Fitting a nanobody to a Francisella dehydrogenase

A phenylalanine stands out from a helix on our target, with a lysine beside it and a stretch of mostly nonpolar side chains nearby. The target is a prephenate dehydrogenase/arogenate dehydrogenase family protein from Francisella, possibly just one domain of it.

The target sequence: MQKRICIIGGNGEMGQMTQNIFSKFLPEYILTIFDENDWQTPEQKLANQDIVILSVPIYLTTEIIKRTIPYLSKGTILADYTSIKKRTSRLYVS

The starting nanobody: QVQLVESGGGLVQAGGSLRLSCAASGFTFGILYAHWYRQAPGKEREWVAAILWIVALTHYADSVKGRFTISRDNAKNTVYLQMNSLKPEDTAVYYCNVVTATESYKEEDYWGQGTQVTVSS

Computed backbone of the complex, before any changes:
């Protein structure tokens, strides 16, 4: 079964890096890009995801996490890029 | 200056286990993903396993599925290869390949020196 991955903020430079990595590294994955307009109907893209990655500026990370969690399916992994910059990664399981 | 330090190779009897380690330091942004490759004498280097760092998502070559496990310790910037149920055909030099991001979000890859794994029958 293919895993489903959603990138919030996928159109910025960090988001484009994320798209390239997942497309090249894991071609059997289903990628979904979540942009600002998707906040009007967030459940359409956030439900039934295996992984959600935040590619947003650091100062928005806490706010976006809080907005995102209510729409995540049970067991979805939420991760953000702040851990990449600090030689650590942060996993957040809903 | 990025440095990769590999360890854990050696001689083991068939059916045995080894754990390889590859510790990375000196990168400027972060690790994006890592691989293990191996090269047996007279053969082309072959891919063994991969891990996507941010979420620890893994992939394996068919020849090692169910026997080998790639993992990472994010605090130590270290990737591991746990090799179980080893066979003589697993005999090879094992190389880690670590791909990092630059501060401009460009990929750079680095290779370890290799560590010998020898599986006797």
């Amino acid at each position: 079964m293919q895993k489903r991955i959603c990138i919030i903020g996928g159109n910025g430079e960090m988001g484009q890096m994320t798209q390239n990595i997942f497309s090249k590294f894991l071609p059997e994955y289903i990628l979904t890009i979540f942009d600002e307009n998707d906040w009007q109907t967030p459940e359409q893209k956030l439900a039934n995801q295996d992984i959600v990655i935040l590619s947003v500026p650091i100062y928005l990370t806490t706010e976006i996490i809080k907005r995102t969690i209510p729409y995540l399916s049970k067991g979805t992994i939420l991760a953000d890029y702040t851990s990449i910059k600090k030689r650590t990664s942060r996993l957040y399981v809903s | 200056q990025v440095q990769l330090v590999e360890s854990g190779g050696g001689l083991v009897q068939a059916g045995g286990s080894l754990r390889l380690s590859c510790a990375a330091s000196g990168f400027t942004f972060g690790i994006l993903y890592a691989h293990w490759y191996r090269q047996a004498p007279g053969k082309e280097r072959e891919w063994v396993a991969a891990i996507l760092w941010i979420v620890a998502l893994t992939h394996y070559a068919d020849s090692v599925k169910g026997r080998f496990t790639i993992s990472r310790d994010n605090a130590k910037n270290t990737v591991y290869l746990q090799m179980n149920s080893l066979k003589p055909e697993d005999t090879a030099v094992y190389y880690c390949n670590v791909v990092t991001a630059t501060e401009s979000y460009k990929e750079e890859d680095y290779w370890g020196q290799g560590t010998q794994v020898t599986v006797s029958s």

All structures and outcomes here are computed, and none comes from an experiment. Each candidate alters the template, meaning the best design so far. Changed residues always belong to the binder, and the residues they touch belong to the target.

What does G30->R/I51->T/A101->P/Y105->N do, given that Y105 rests on target E13, M14 and M17, while the others only graze I84, F25 and M17, respectively? Predicted affinity is far lower. No reliable pose emerges, so we can only suspect the loss of the tyrosine ring, the most engaged of the four side chains.

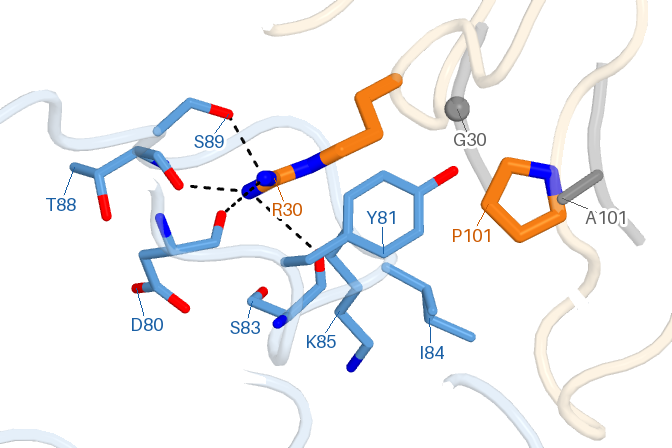
G30->R and A101->P near target Y81, I84 and K85, with old side chains gray, new ones orange and target residues blue. Here and below, any dashes link polar atoms that lie close in one sampled model; the description keeps to bonds found in a majority of the models.

In CDR2, I54 touches target I53, A79, D80, Y81 and I84, and L57 touches L26 and Y29. How does I54->L/L57->R fare? It has higher predicted affinity and becomes the template. L54 trades D80 and I84 for F22, while R57 keeps L26 and hydrogen-bonds to Y29. Arginine's long stem and polar tip may suit this spot, though either change could be responsible.

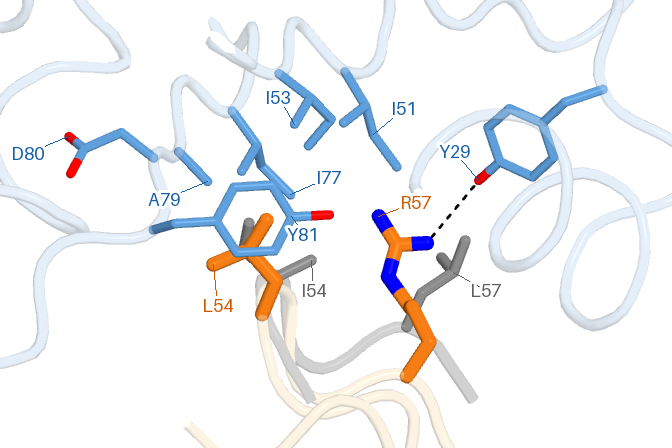
I54->L and L57->R with target Y29, I53, A79 and Y81.

What about V55->I/V99->T/E103->D/D109->E, where only V55 has a steady partner, target F22? Predicted affinity is higher, and all four changes carry forward. I55 reaches L91 as well as F22, D103 brushes K85, and the other two stay unengaged. The larger isoleucine plausibly fills nonpolar space, but its effect is not isolated.

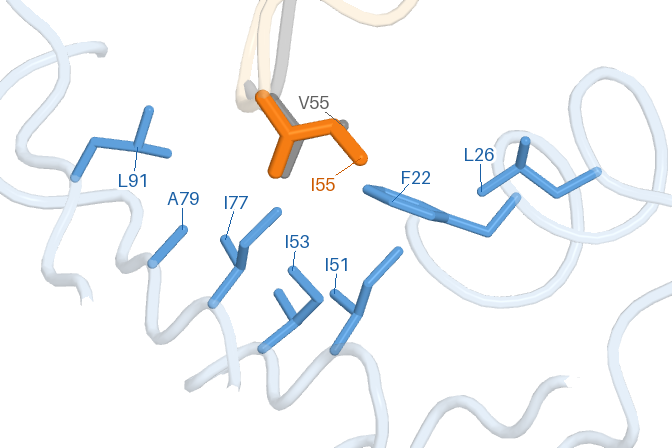
V55->I among target F22, L26, I77 and L91.

Binder F29 lies against Y81, I84 and K85, and Y105 against E13 and the two methionines. What follows from F29->K/Y105->N? Much lower predicted affinity, with no dependable pose. Polar side chains probably replace these two rings poorly.

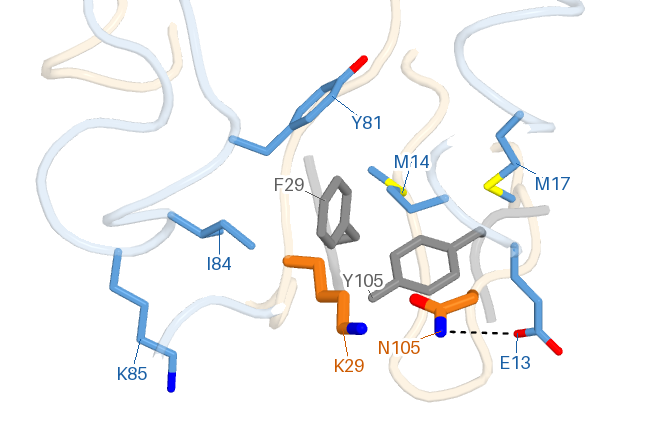
F29->K and Y105->N with target M14, M17, Y81 and I84.

Binder Y33 touches I21 and F25 and hydrogen-bonds to K24, while L54 sits among F22, I53, A79 and Y81. Where does Y33->L/L54->I take us? To higher predicted affinity and a new template. L33 keeps only F25, and I54 adds D80. Elsewhere, binder R57 moves from L26 to F25, A101 meets M17, and E107 meets I21. Perhaps the smaller residue at 33 lets its neighbours settle closer.

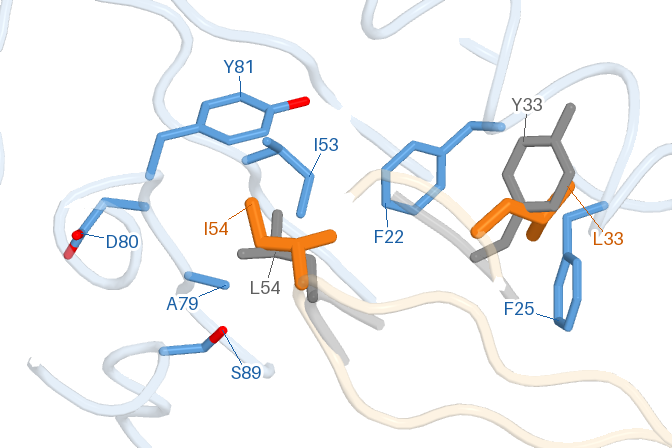
Y33->L and L54->I with target F22, F25, D80 and Y81.

Binder L32 covers M17 and I21, L52 covers F22 and F25, I51 grazes F25, and R57 touches F25 and bonds to Y29. What would you expect of L32->P/I51->L/L52->V/R57->N? Predicted affinity comes out far lower, and the pose shifts. P32 and V52 gain neighbours, but the hydrogen bonds from binder 57 to Y29 and binder N74 to S83 disappear, which may outweigh the added packing.

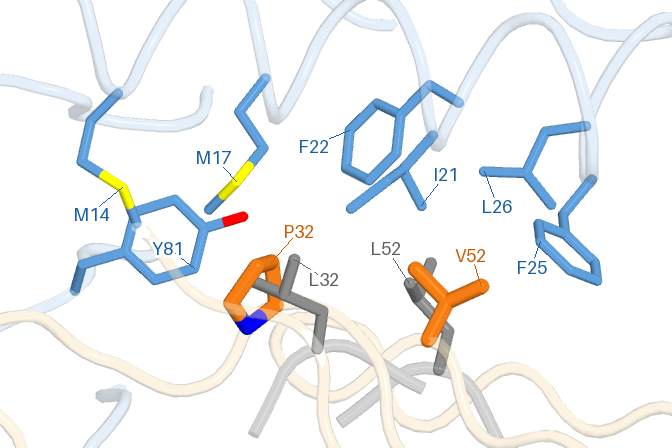
L32->P and L52->V with target M17, I21, F22 and F25.

How about I54->L/Y105->R, altering the isoleucine in the pocket by target A79 and the ring on E13, M14 and M17? This candidate's predicted affinity is far lower. R105 forms a salt bridge with E13 but leaves both methionines, and binder E107 loses its bridge to K24. Since an earlier template carried L54, the arginine is the likelier cause.

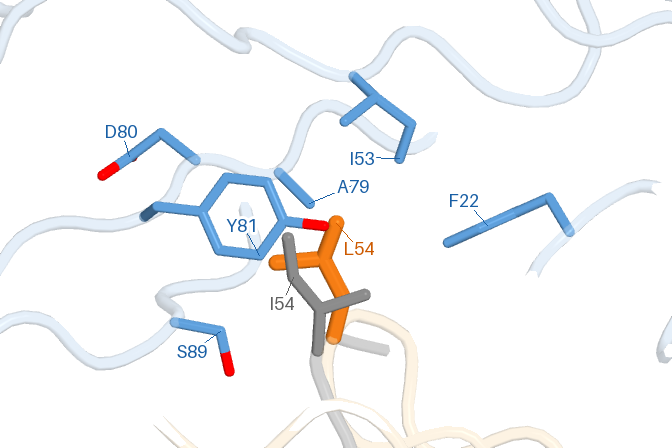
I54->L among target F22, I53, A79 and Y81.

What happens with G30->N/L52->N/T58->S/Y105->N, when G30 and T58 merely skim I84 and F25, L52 lies on the two phenylalanines, and Y105 on the methionines? Predicted affinity ends up far lower, and the binder cannot be placed with confidence. Asparagine at 52 and 105 is probably too polar for those surfaces.

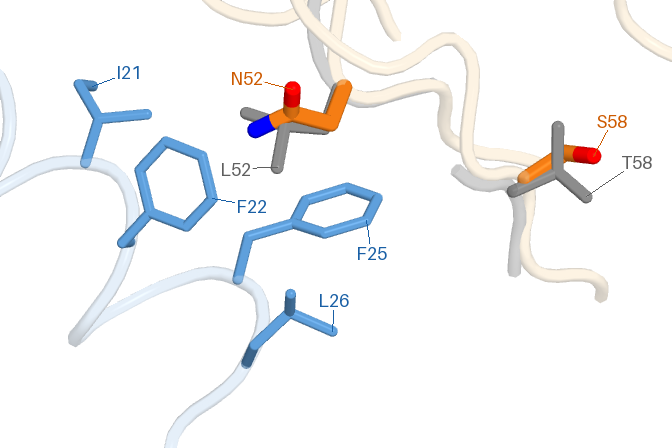
L52->N and T58->S, laid onto the template's pose, near target F22 and F25.

Binder F29 now touches M14, Y81 and I84, and Y105 shares M14 with it. What does F29->W/Y105->V bring? A far lower predicted affinity. W29 retains only M14, and although V105 keeps the tyrosine's partners, the salt bridge to target K24 is gone. Shape seems to matter as well as nonpolar character.

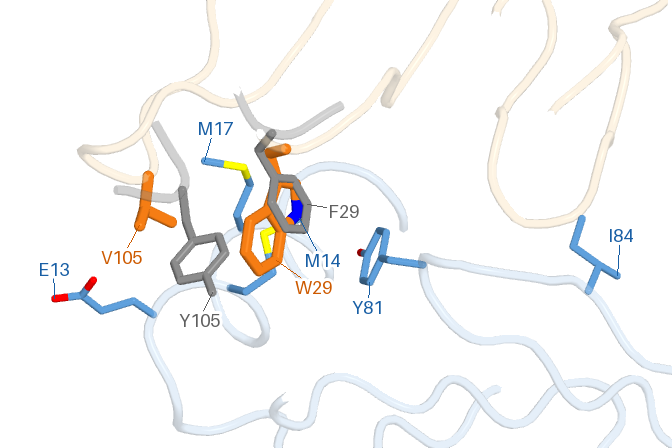
F29->W and Y105->V with target M14, M17, Y81 and I84.

Binder I54 occupies its pocket, while E109 has no steady partner. How does I54->F/E109->H turn out? Far lower in predicted affinity, and without a trustworthy pose. A rigid ring may fit poorly where isoleucine sits.

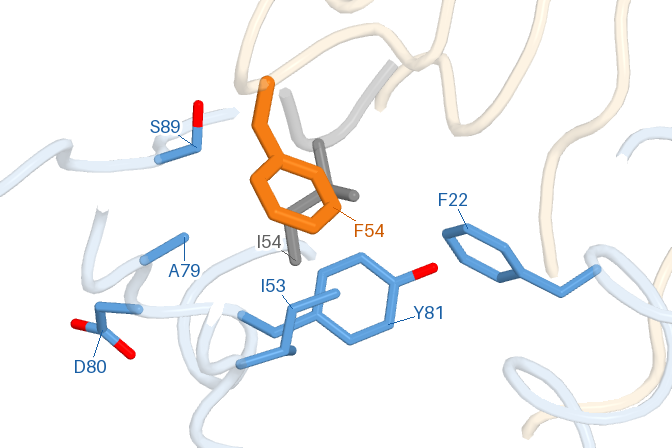
I54->F with target F22, I53, A79 and Y81.

And I54->F/R57->L/A101->P/E109->H, which also replaces the arginine on F25 and Y29 and the alanine on M17? Predicted affinity is lower than the template's. In a shifted pose, F54 leaves F22 and D80 and reaches S89, L57 touches target F22, Y29 and I51, and P101 meets I84. The rearrangement may partly accommodate the ring.

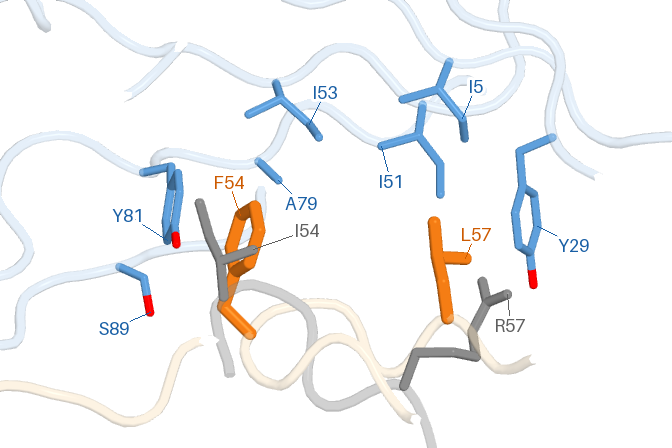
I54->F and R57->L with target Y29, I51, Y81 and S89.

What of I54->N/S104->Y, pairing the pocket residue with a serine that just reaches E13? Here predicted affinity is much lower, and no convincing pose appears. Burying an amide among largely nonpolar residues is probably costly, though the new tyrosine could contribute.

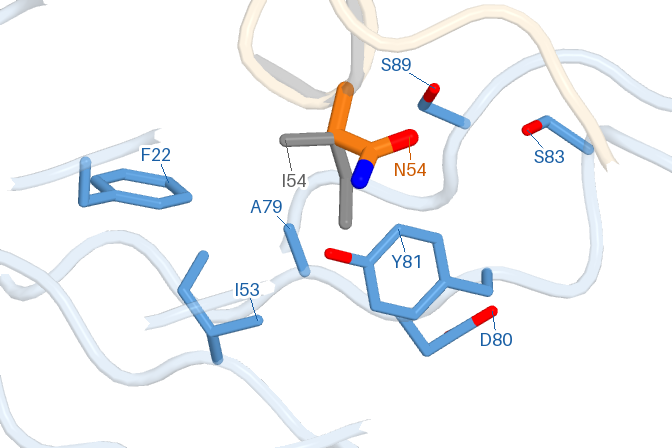
I54->N, laid onto the template's pose, among target F22, I53 and Y81.

Binder A50 rests on F25, and I55 lightly touches several nonpolar residues, including target F22, I51, I77 and L91. Does A50->S/I55->V matter? It does: predicted affinity is far lower. V55 settles against target I51 and I77, but binder S50 and L52 lose F25, and I54 loses F22. Two small changes apparently loosen the hold on both phenylalanines.

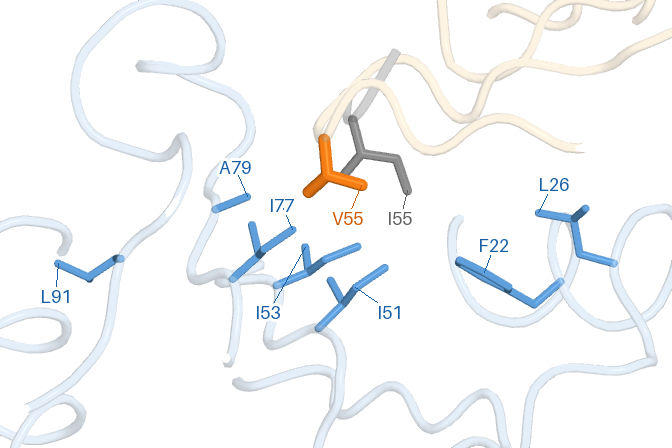
I55->V with target F22, I51, I77 and L91.

What comes of F29->L/G30->K, with F29 on M14, Y81 and I84, and G30 just skirting I84? Predicted affinity drops a long way. L29 finds no steady partner, K30 only brushes M14 and Y81, and binder Y105 and E107 lose M17 and K24, respectively. Either the missing ring or the lost flexibility of glycine could be responsible.

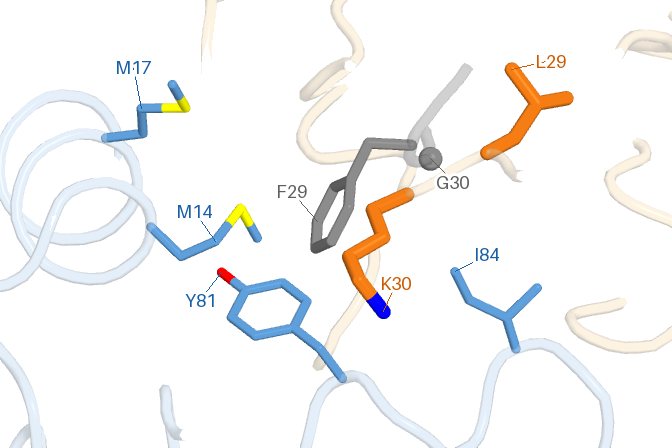
F29->L and G30->K with target M14, Y81 and I84.

How does F29->L/L32->D/L33->K/I55->L compare, replacing that same ring, the leucines on M17, I21 and F25, and the lightly engaged I55? Its predicted affinity is far lower, and its pose is uncertain. Charges placed against a nonpolar helix face are a likely reason.

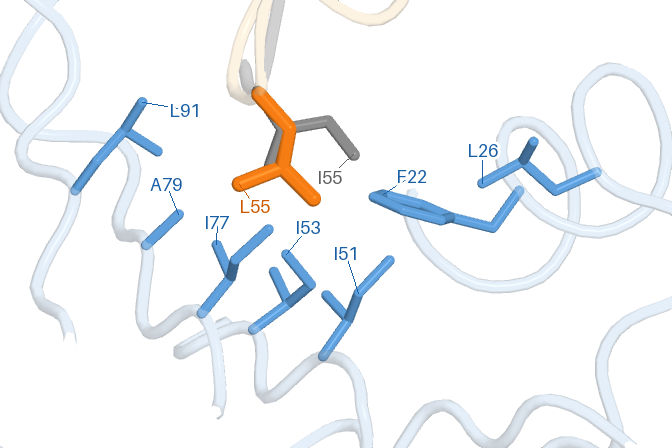
I55->L, laid onto the template's pose, near target F22, L26 and L91.

With L33 on F25 and I54 in its pocket, what do you make of L33->I/I54->L? Predicted affinity is about unchanged, so the template stays. I33 adds I21, L54 gives up D80, and binder D103 gains a salt bridge to K85. These positions seem to accept either isomer, at least in this pairing.

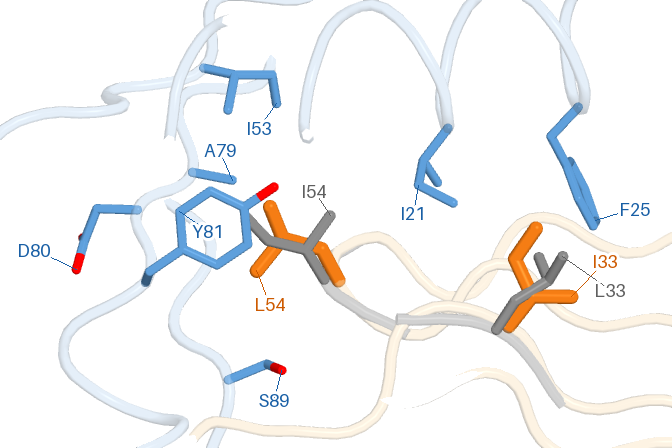
L33->I and I54->L with target I21, F25, D80 and Y81.

Binder W53 has no lasting contact, unlike its neighbour in the pocket. What does W53->L/I54->F yield? Much lower predicted affinity. The pose moves, and both new residues make backbone hydrogen bonds to S89, but binder A50 and L52 come off F25. The bulky ring may be displacing the loop.

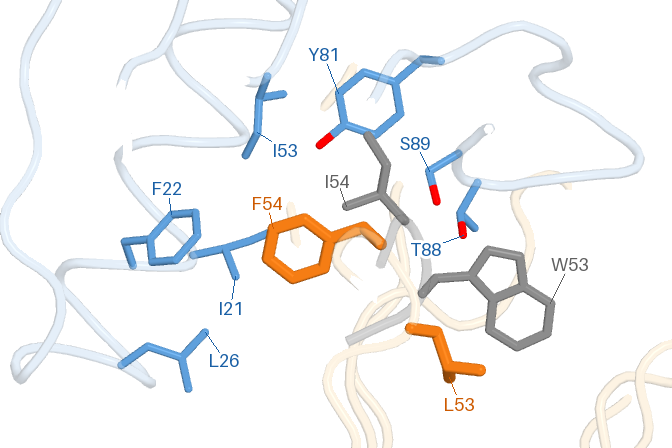
W53->L and I54->F with target F22, L26, Y81 and S89.

Binder L32 lies on M17 and I21, while E107 touches I21 and pairs with K24. What is the effect of L32->Y/E107->L? Predicted affinity is far lower, with no credible pose to inspect. Leucine cannot form the salt bridge, and tyrosine may crowd the helix.

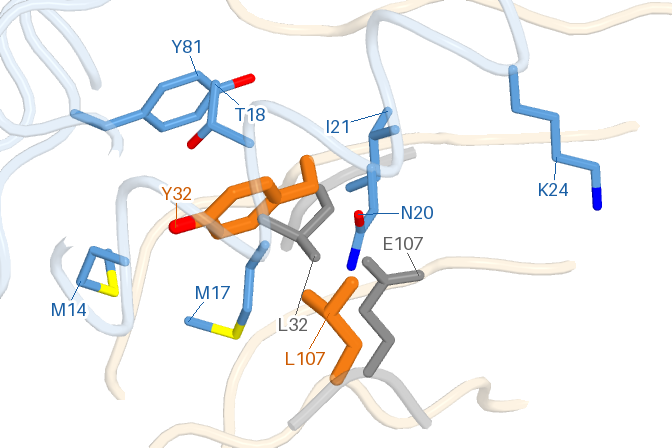
L32->Y and E107->L with target M17, I21 and K24.

The best design is therefore the fifth candidate, which differs from the start by Y33->L/V55->I/L57->R/V99->T/E103->D/D109->E. It has far higher predicted affinity than the start and a confidently modelled interface.

Its sequence: QVQLVESGGGLVQAGGSLRLSCAASGFTFGILLAHWYRQAPGKEREWVAAILWIIARTHYADSVKGRFTISRDNAKNTVYLQMNSLKPEDTAVYYCNVTTATDSYKEEEYWGQGTQVTVSS

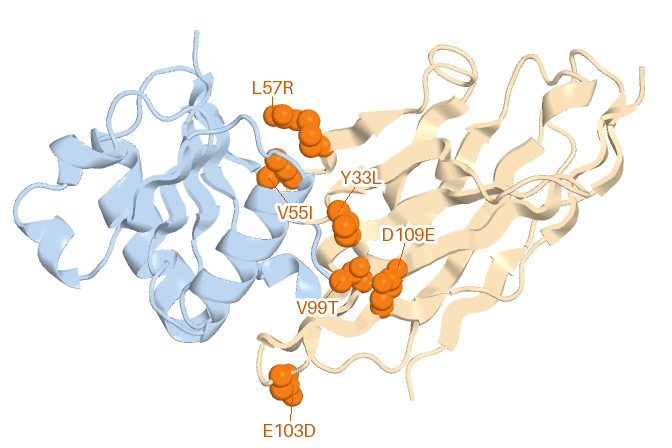
The final complex, with the target pale blue, the binder pale orange and side chains that differ from the start as orange spheres.

So what does this target want? The predictions favor closely fitted nonpolar side chains: binder L32 on M17 and I21, L33, A50 and L52 around F25, and isoleucine or leucine at 54 in the pocket of F22, I53, A79 and Y81, with binder I55 alongside. They also favor the binder's aromatic F29 against M14, Y81 and I84, and Y105 across the methionines. Polar groups fit where they have partners, as binder R57 does with Y29, E107 with K24, and H59 and N74 with the target backbone.

Because the changes come in groups, advice on any single position is an inference. Still, the predictions argue against polar or charged residues on the nonpolar patches, phenylalanine at 54, replacing the rings at 29 and 105, and giving up the salt bridge to target K24.